# Reading a nanobody's interface with GreA

The target is transcription elongation factor GreA from Planctomycetota.

Target sequence: MDETQKSPADCGRIDEEQAAMADDRIPMTREGYDKKKAELDQMQNVEMIEITKRVATARDLGDLSENAEYHAAREDQGMLEARINMLRYQLSRAYIIDKDTLPTDSIAFGSRVKVKDLDMGEEEVFELVGPGQENPDKNRILTSSPIAQGLLGKKKGDKVEIQVPRGVIRFKVLEISVADLD

Starting nanobody, numbered sequentially along the chain: QVQLQESGGGLVQAGDSLRLSCAASGRTISKYTIGWFRQAPGKEREFVAGIALNLDITHYADFVKGRFTISRDNVKNTVYLQMNSLKPEDTAVYYCAARKGYSATIETGKYAYWGQGTQVTVSS

The predicted pose of the binder on its target:
């Protein structure tokens, strides 16, 4: 049996579209991008400078192995560097979306979605947002989250099954509108 | 229905740790969202931390700043709040609450079931 023919069906056009939307870019509004950029500038231009001075000052106290301030300052510096690197990555992957052009006939970034929980019998409203706009208190969930991934692309009336760590969530899509992203 | 009972409160010194427990009875809470709230004298009840148990997703109030960790034991039908590096401003009655939704909202009215609370007092 000769297996030299690669099957295009194994890659599926739907899989490529899902990968391009989910994997390569991080959708944001202009406001969300600007907020994260200001946060990065503050960390780089103010906080990193201050923590670096704190490390240097603590280093001058001698006996570094038992210097609690030196070790605390170094730990804080490392955490700040990690946060800076994460913000740089997010901003480098940003894809700015104009909220005025968002569709309402299918679920996408920026959608406000009312669902019926078919197992628990209650209604929930989610808003699908990008980094910088997530807010669990207002049901603003990242498009990368399990619930959002299951809802993306669905339409009013659809029944959706979403795999989660502790089982399956079953929703019926009741309404789709545009989230208040501001 | 779901009945919640907090325990683990007490009097400690600043910098100490405490672990609060929220034991549930009447129904398993594995598909619920559990929130921890606190209320200091003369203040409104405020969100501390929460976990959407079905999703294994946690949310913490900004003032926590990594000092508190929420966890669970499904066999014991119990949620925990590990509180480290306690400060006098953490002094409050701590409550656990449960709702059927998928997010740990700060809105107290979204939580259908509440415990009686446990007192945490942190002295300087």
């Amino acid at each position: 049996m000769d297996e030299t023919q690669k099957s295009p069906a194994d890659c599926g056009r739907i899989d490529e579209e899902q990968a391009a939307m989910a994997d390569d870019r991080i959708p944001m509004t202009r406001e969300g991008y600007d907020k994260k950029k200001a946060e990065l500038d503050q960390m780089q231009n103010v906080e990193m400078i201050e923590i670096t001075k704190r490390v240097a000052t603590a280093r001058d106290l001698g006996d570094l192995s038992e210097n609690a301030e030196y070790h605390a300052a170094r730990e804080d510096q490392g955490m700040l560097e990690a946060r800076i690197n994460m913000l740089r990555y997010q901003l480098s992957r940003a894809y700015i979306i104009d909220k005025d052009t968002l569709p309402t006939d299918s679920i996408a970034f920026g959608s406000r979605v009312k669902v019926k929980d078919l197992d628990m019998g209650e209604e929930e409203v989610f808003e699908l947002v990008g980094p910088g706009q997530e807010n669990p208190d207002k049901n603003r969930i990242l498009t990368s989250s399990p619930i959002a991934q299951g809802l993306l692309g669905k339409k009013k009336g659809d029944k959706v099954e979403i795999q989660v760590p502790r089982g399956v969530i079953r929703f019926k899509v009741l309404e789709i509108s545009v989230a208040d992203l501001d | 229905q779901v009945q919640l009972q907090e325990s683990g409160g007490g009097l400690v010194q600043a910098g100490d740790s405490l672990r609060l427990s929220c034991a549930a009875s009447g129904r398993t809470i594995s598909k619920y969202t559990i929130g921890w709230f606190r209320q200091a004298p003369g203040k409104e009840r405020e969100f501390v931390a929460g976990i959407a148990l079905n999703l294994d997703i946690t949310h913490y109030a900004d003032f926590v700043k990594g000092r508190f960790t929420i966890s669970r034991d499904n066999v014991k039908n119990t949620v925990y709040l590990q509180m480290n590096s306690l400060k006098p401003e953490d002094t409050a009655v701590y409550y656990c609450a449960a709702r059927k939704g998928y997010s740990a909202t700060i809105e107290t009215g979204k939580y259908a079931y509440w415990g009686q609370g446990t007192q945490v007092t942190v002295s300087s």

All the complexes are computer models, so the binding outcomes drawn from them are predictions rather than measurements.

## The CDR2 loop

Could you say whether the nanobody replacement His59Phe is a favourable change for binding the target? No, it is predicted to be unfavourable. In the starting design, His59 of CDR2 rests against Pro136 in a target loop. Aromatic rings often sit well on proline, yet with phenylalanine the model finds no dependable binding arrangement. Histidine's smaller, polar ring may suit this spot better, though the contact alone does not show why.

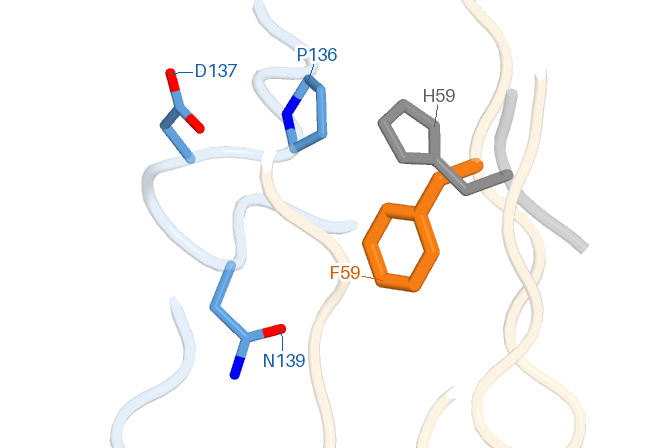
His59Phe beside target Pro136, Asp137 and Asn139, with the old side chain gray, the new one orange and target residues blue, as in all the close-ups. These views use one predicted model apiece and draw its polar contacts as dashes; the text goes by what most predictions agree on, which may be fewer bonds.

True or false: Leu55Arg strengthens binding to the target. False; predicted binding gets weaker. Leu55, also in CDR2, nestles against the target's Ile147 and Val164, a hydrophobic patch formed where a helix meets a strand. The arginine variant cannot be placed on the target with confidence. A likely reason is that covering this patch with a charged group strips away its water without offering it a partner.

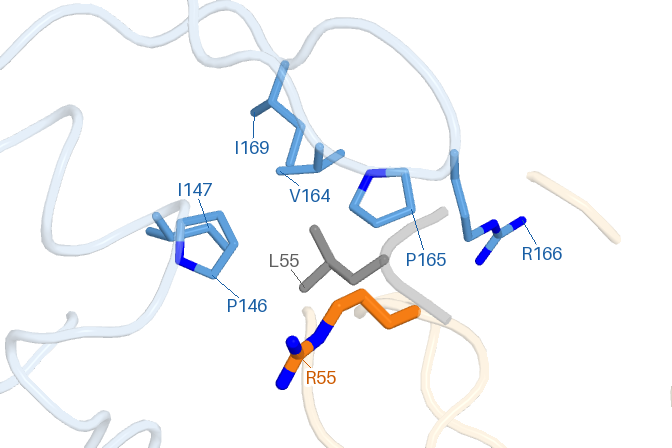
Leu55Arg with target Pro146, Ile147, Val164, Pro165, Arg166 and Ile169.

Does Asp56Gln improve binding to the target? No, it is expected to make binding worse. The nanobody's Asp56 lies against target Pro165 and forms a salt bridge with Arg166. Glutamine is longer and neutral, so it can offer hydrogen bonds but cannot balance that charge, and the modelled complex becomes uncertain. The acid may be especially useful here because the nanobody's own framework residue Arg72 also lies close to Arg166.

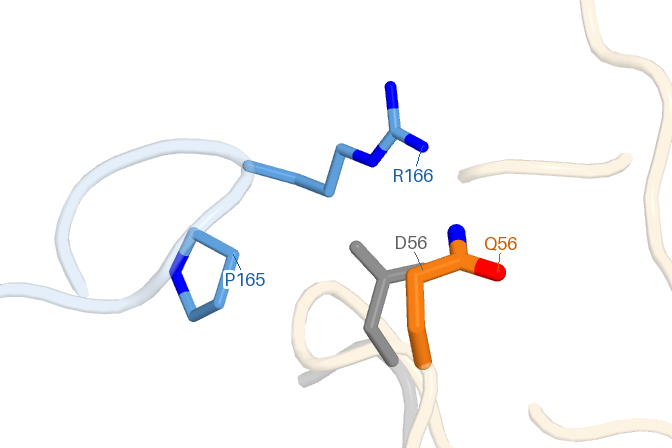
Asp56Gln, overlaid on the earlier design's pose, with target Pro165 and Arg166.

## CDR3 and the surface around target Pro136

Would you call Ser103Tyr a favourable change for binding? No, the prediction is unfavourable. Ser103 in CDR3 makes hydrogen bonds to the backbone of target Pro136 and to Asn139. Tyrosine also carries a hydroxyl, but at the far end of a large ring, where it probably cannot reach the same partners. No reliable complex emerges for this variant.

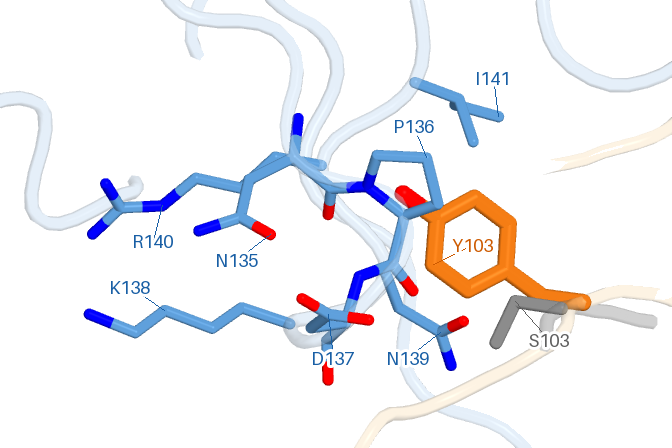
Ser103Tyr, overlaid on the earlier design's pose, with the target stretch from Asn135 to Ile141.

True or false: Gly101Asp tightens the nanobody's hold on the target. False; the computed binding weakens. Gly101 in CDR3 only grazes target Glu124, and with aspartate there the model does not settle on a binding position. Bringing one acid toward another could cause repulsion. Glycine also allows backbone shapes that other residues find costly, so charge need not be the whole explanation.

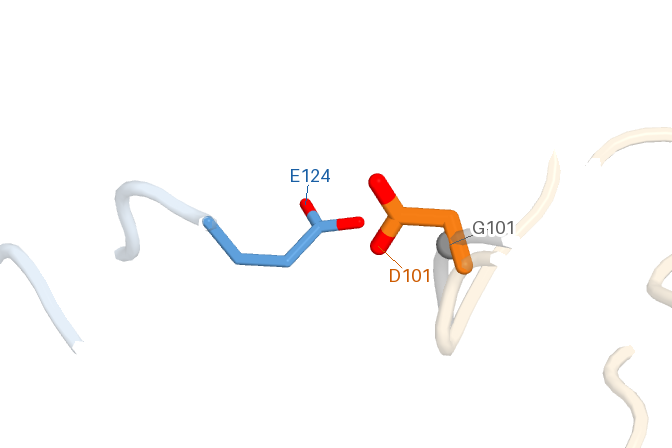
Gly101Asp, overlaid on the earlier design's pose, with target Glu124.

Does the uncharged replacement Gly101Tyr improve binding? No, it too is predicted to make binding worse. A tyrosine could in principle extend glycine's faint contact with target Glu124, but the model again gives no trustworthy placement. Since both an acid and a neutral ring fare poorly, the shared problem may be a lack of room, or a loop that depends on glycine's flexibility.

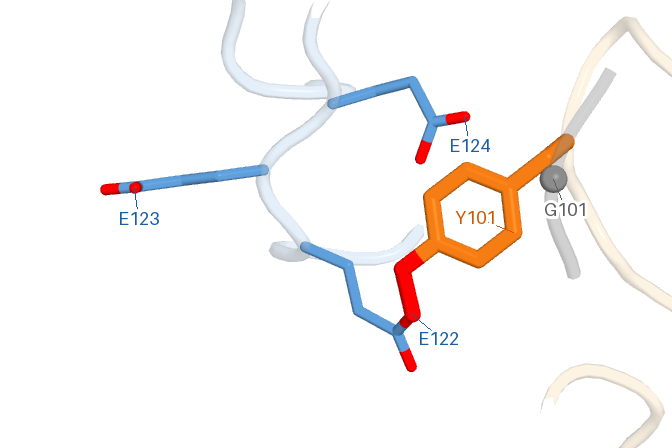
Gly101Tyr with target Glu122, Glu123 and Glu124.

Back in CDR2, can you tell whether His59Met is favourable for binding? It is unfavourable, according to the model. Methionine is flexible and might mould itself to target Pro136 in place of histidine, yet it yields no convincing complex. Two quite different nonpolar side chains have now fallen short here, which suggests that histidine's polarity or particular shape contributes more than greasy contact.

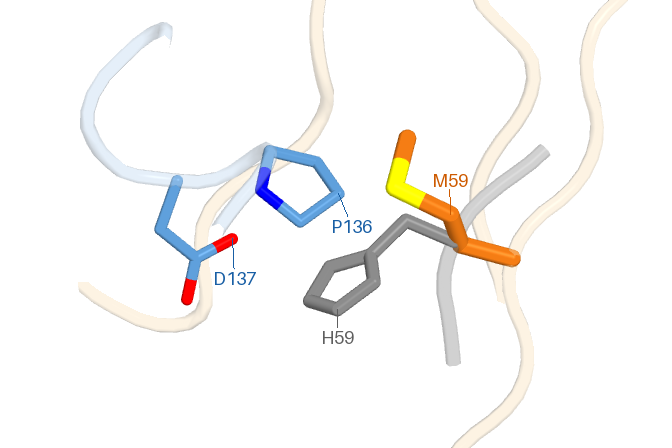
His59Met with target Pro136 and Asp137.

True or false: Ser103Asp strengthens binding to the target. False; binding is expected to weaken, and the variant's position on the target is uncertain. Aspartate is much closer to serine in size than tyrosine is, but it normally cannot donate a hydrogen bond, as the backbone carbonyl of target Pro136 would require. It also adds negative charge to an acidic neighbourhood. Taken together, the two trials suggest that this position needs a small hydrogen-bond donor. The starting sequence remains the best design so far.

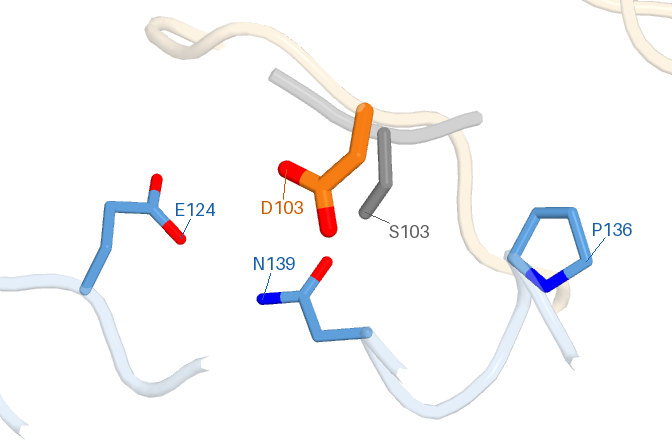
Ser103Asp, overlaid on the earlier design's pose, with target Glu124, Pro136 and Asn139.

## CDR1, CDR3 and the target's acidic loops

Does Lys31Arg improve binding to the target? Yes, the model predicts that it does. Lys31 in CDR1 leans on target Met120. Arginine keeps that contact and also reaches Asp119, lying against it and forming a salt bridge. The charge is unchanged, so the gain plausibly comes from arginine's longer reach and its broad guanidinium group, which pairs well with a carboxylate.

There are costs elsewhere. The model loses the backbone hydrogen bond from nanobody Asn54 to target Arg166, the salt bridge from Lys100 to target Glu122, and the bond from Ser103 to the target's Pro136 backbone. Even so, the Lys31Arg variant becomes the best design so far, and the next trial builds on it.

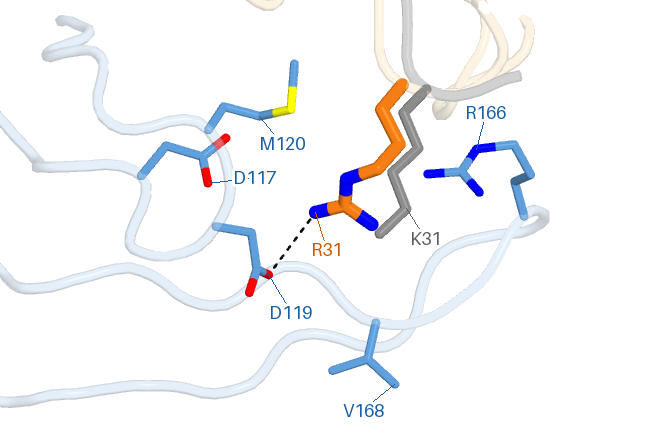
Lys31Arg with target Asp117, Asp119, Met120, Arg166 and Val168.

Could you say whether Glu107Leu is a favourable change? No, it is predicted to be strongly unfavourable. Glu107 in CDR3 has no lasting contact with the target, yet the leucine variant has no well-defined place to bind. The contacts do not explain so large a drop. Glutamate might help to hold the loop in shape, but that is conjecture.

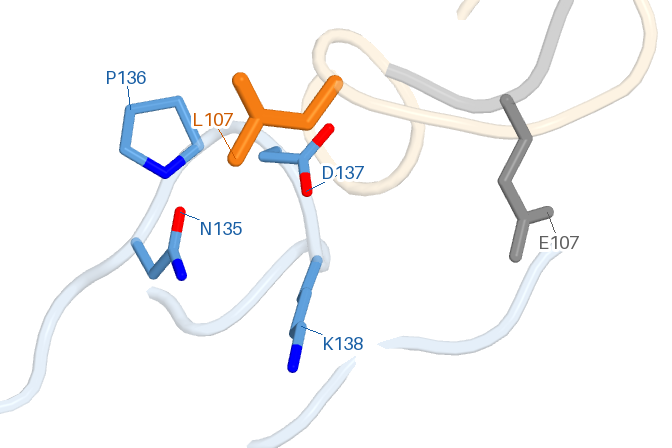
Glu107Leu, overlaid on the earlier design's pose, with target Asn135, Pro136, Asp137 and Lys138.

True or false: Ile106Thr strengthens binding to the target. True, predicted binding improves greatly. In the best design so far, Ile106 of CDR3 engages target Asp137 only through a backbone hydrogen bond. Threonine retains that bond, adds one from its side chain and fits snugly against the aspartate. It is branched like isoleucine, but its hydroxyl gives the carboxylate a polar partner, which probably accounts for the gain.

Nearby, nanobody Ser103 recovers its bond to the backbone of target Pro136 and presses against that proline, while Arg99 loses its salt bridge with target Glu124. The replacement is kept, making Lys31Arg + Ile106Thr the best design so far.

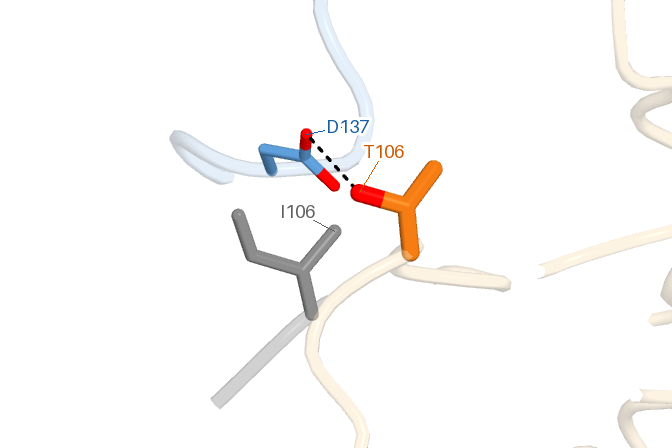
Ile106Thr with target Asp137.

## Around target Arg166 and Met120

Does Asn54Glu improve binding to the target? No, it makes the computed binding worse. In the best design so far, Asn54 of CDR2 once more has its backbone hydrogen-bonded to the backbone of target Arg166. Glutamate preserves this and adds contact with Val164 and Arg166, but forms no salt bridge with the arginine. An unpaired charge beside a hydrophobic valine may cost more than the extra contact returns.

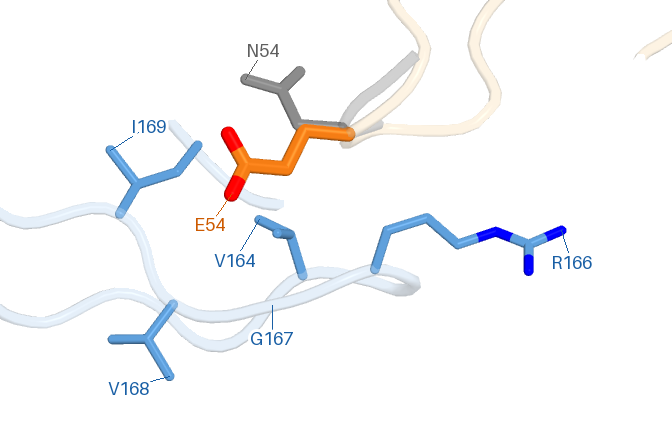
Asn54Glu with target Val164, Arg166, Gly167, Val168 and Ile169.

Would you judge Lys100Trp favourable for binding? No, the model finds it very unfavourable. At this stage, Lys100 in CDR3 lies along target Met120 and Glu122 and hydrogen-bonds to the Met120 backbone. Tryptophan touches both residues and Asp117 as well, but loses the hydrogen bond and removes a positive charge from an acidic area. Nanobody Tyr32 also loses contact with Met120, and Tyr102 no longer sits against Asp117. The bulky ring seems to gain its contacts at its neighbours' expense.

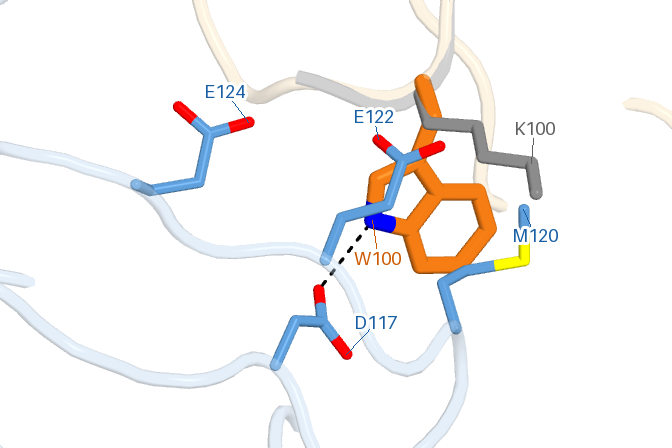
Lys100Trp with target Asp117, Met120, Glu122 and Glu124.

True or false: Arg31Ile strengthens binding to the target. False; the modelled binding gets weaker. Isoleucine keeps the contact with target Met120 and removes the like-charge pairing between Arg31 and target Arg170. However, the salt bridge to Asp119 disappears, as does the contact between nanobody Tyr32 and Met120. Both lysine and isoleucine touch the methionine without bridging to Asp119, so that bridge is the likeliest source of arginine's advantage. Arg31 stays.

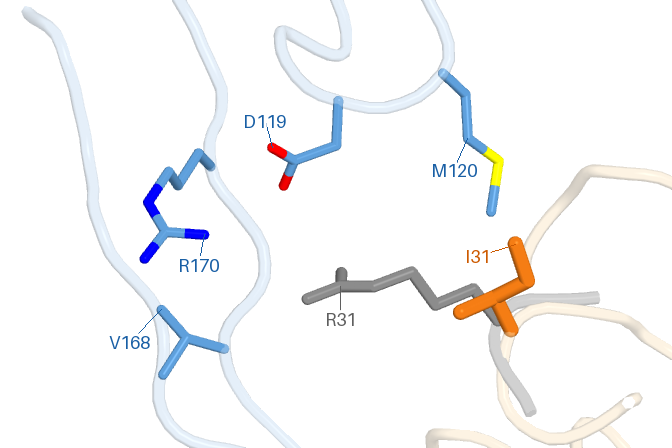
Arg31Ile with target Asp119, Met120, Val168 and Arg170.

Does Asn54Leu improve binding to the target? Yes, it is predicted to help. Leucine keeps asparagine's backbone hydrogen bond with target Arg166 and adds side-chain contact with Val164, Arg166 and Ile169. Nanobody Asp56 also comes to rest against Arg166. Glutamate reached some of the same surface and fared worse, so this site appears to reward a nonpolar side chain, extending the hydrophobic contact made by neighbouring Leu55. This replacement is kept.

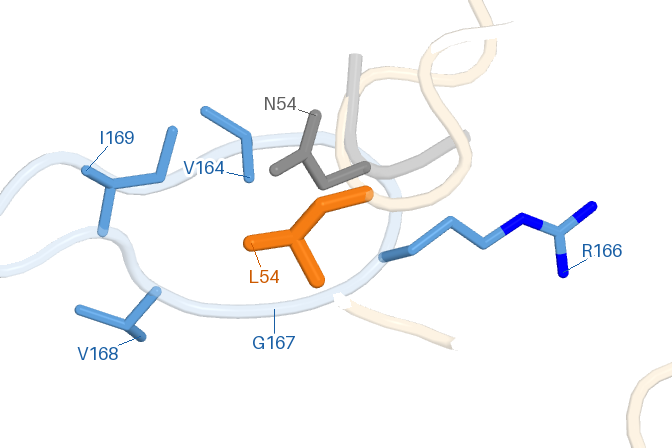
Asn54Leu with target Val164, Arg166, Gly167, Val168 and Ile169.

## The interface as a whole

The best design overall carries Lys31Arg + Asn54Leu + Ile106Thr. It is predicted to bind far better than the starting nanobody, and its interface is modelled with confidence.

Final sequence: QVQLQESGGGLVQAGDSLRLSCAASGRTISRYTIGWFRQAPGKEREFVAGIALLLDITHYADFVKGRFTISRDNVKNTVYLQMNSLKPEDTAVYYCAARKGYSATTETGKYAYWGQGTQVTVSS

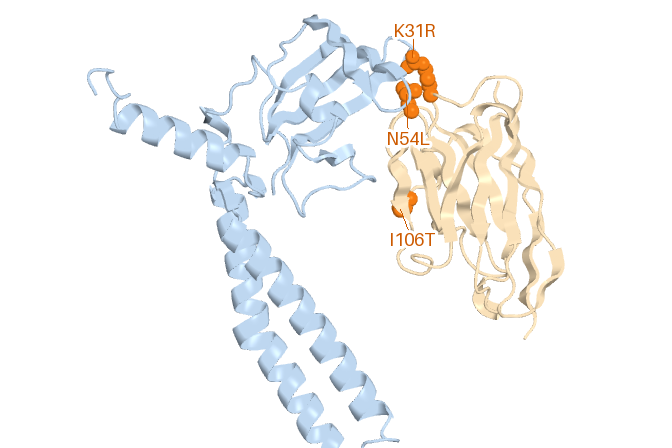
The final complex, with the target pale blue, the nanobody pale orange and the side chains that differ from the start as orange spheres.

So what does this target want from a binder? The predictions favour nonpolar side chains on its hydrophobic patch, where nanobody Leu54 and Leu55 together cover target Ile147, Val164 and Ile169. Tyr102 shares that surface, touches target Phe171 and hydrogen-bonds to Asp117, although no trial tests its importance.

Around the patch, the models favour charges that find a partner: nanobody Arg31 with target Asp119, Asp56 with target Arg166, and Lys100 with target Glu122, a salt bridge that is present again in the final design. Along the target's Pro136 and Asp137 loop they favour small hydroxyl side chains, with serine at nanobody position 103 and threonine at 106, beside the unchanged Thr105.

The predictions argue against charged side chains at nanobody positions 54 and 55, large rings at 100, 101 and 103, acids at 101 and 103, and nonpolar replacements at 31 and 59. They also favour keeping Gly101 and Glu107, which appear to matter despite making little or no contact with the target.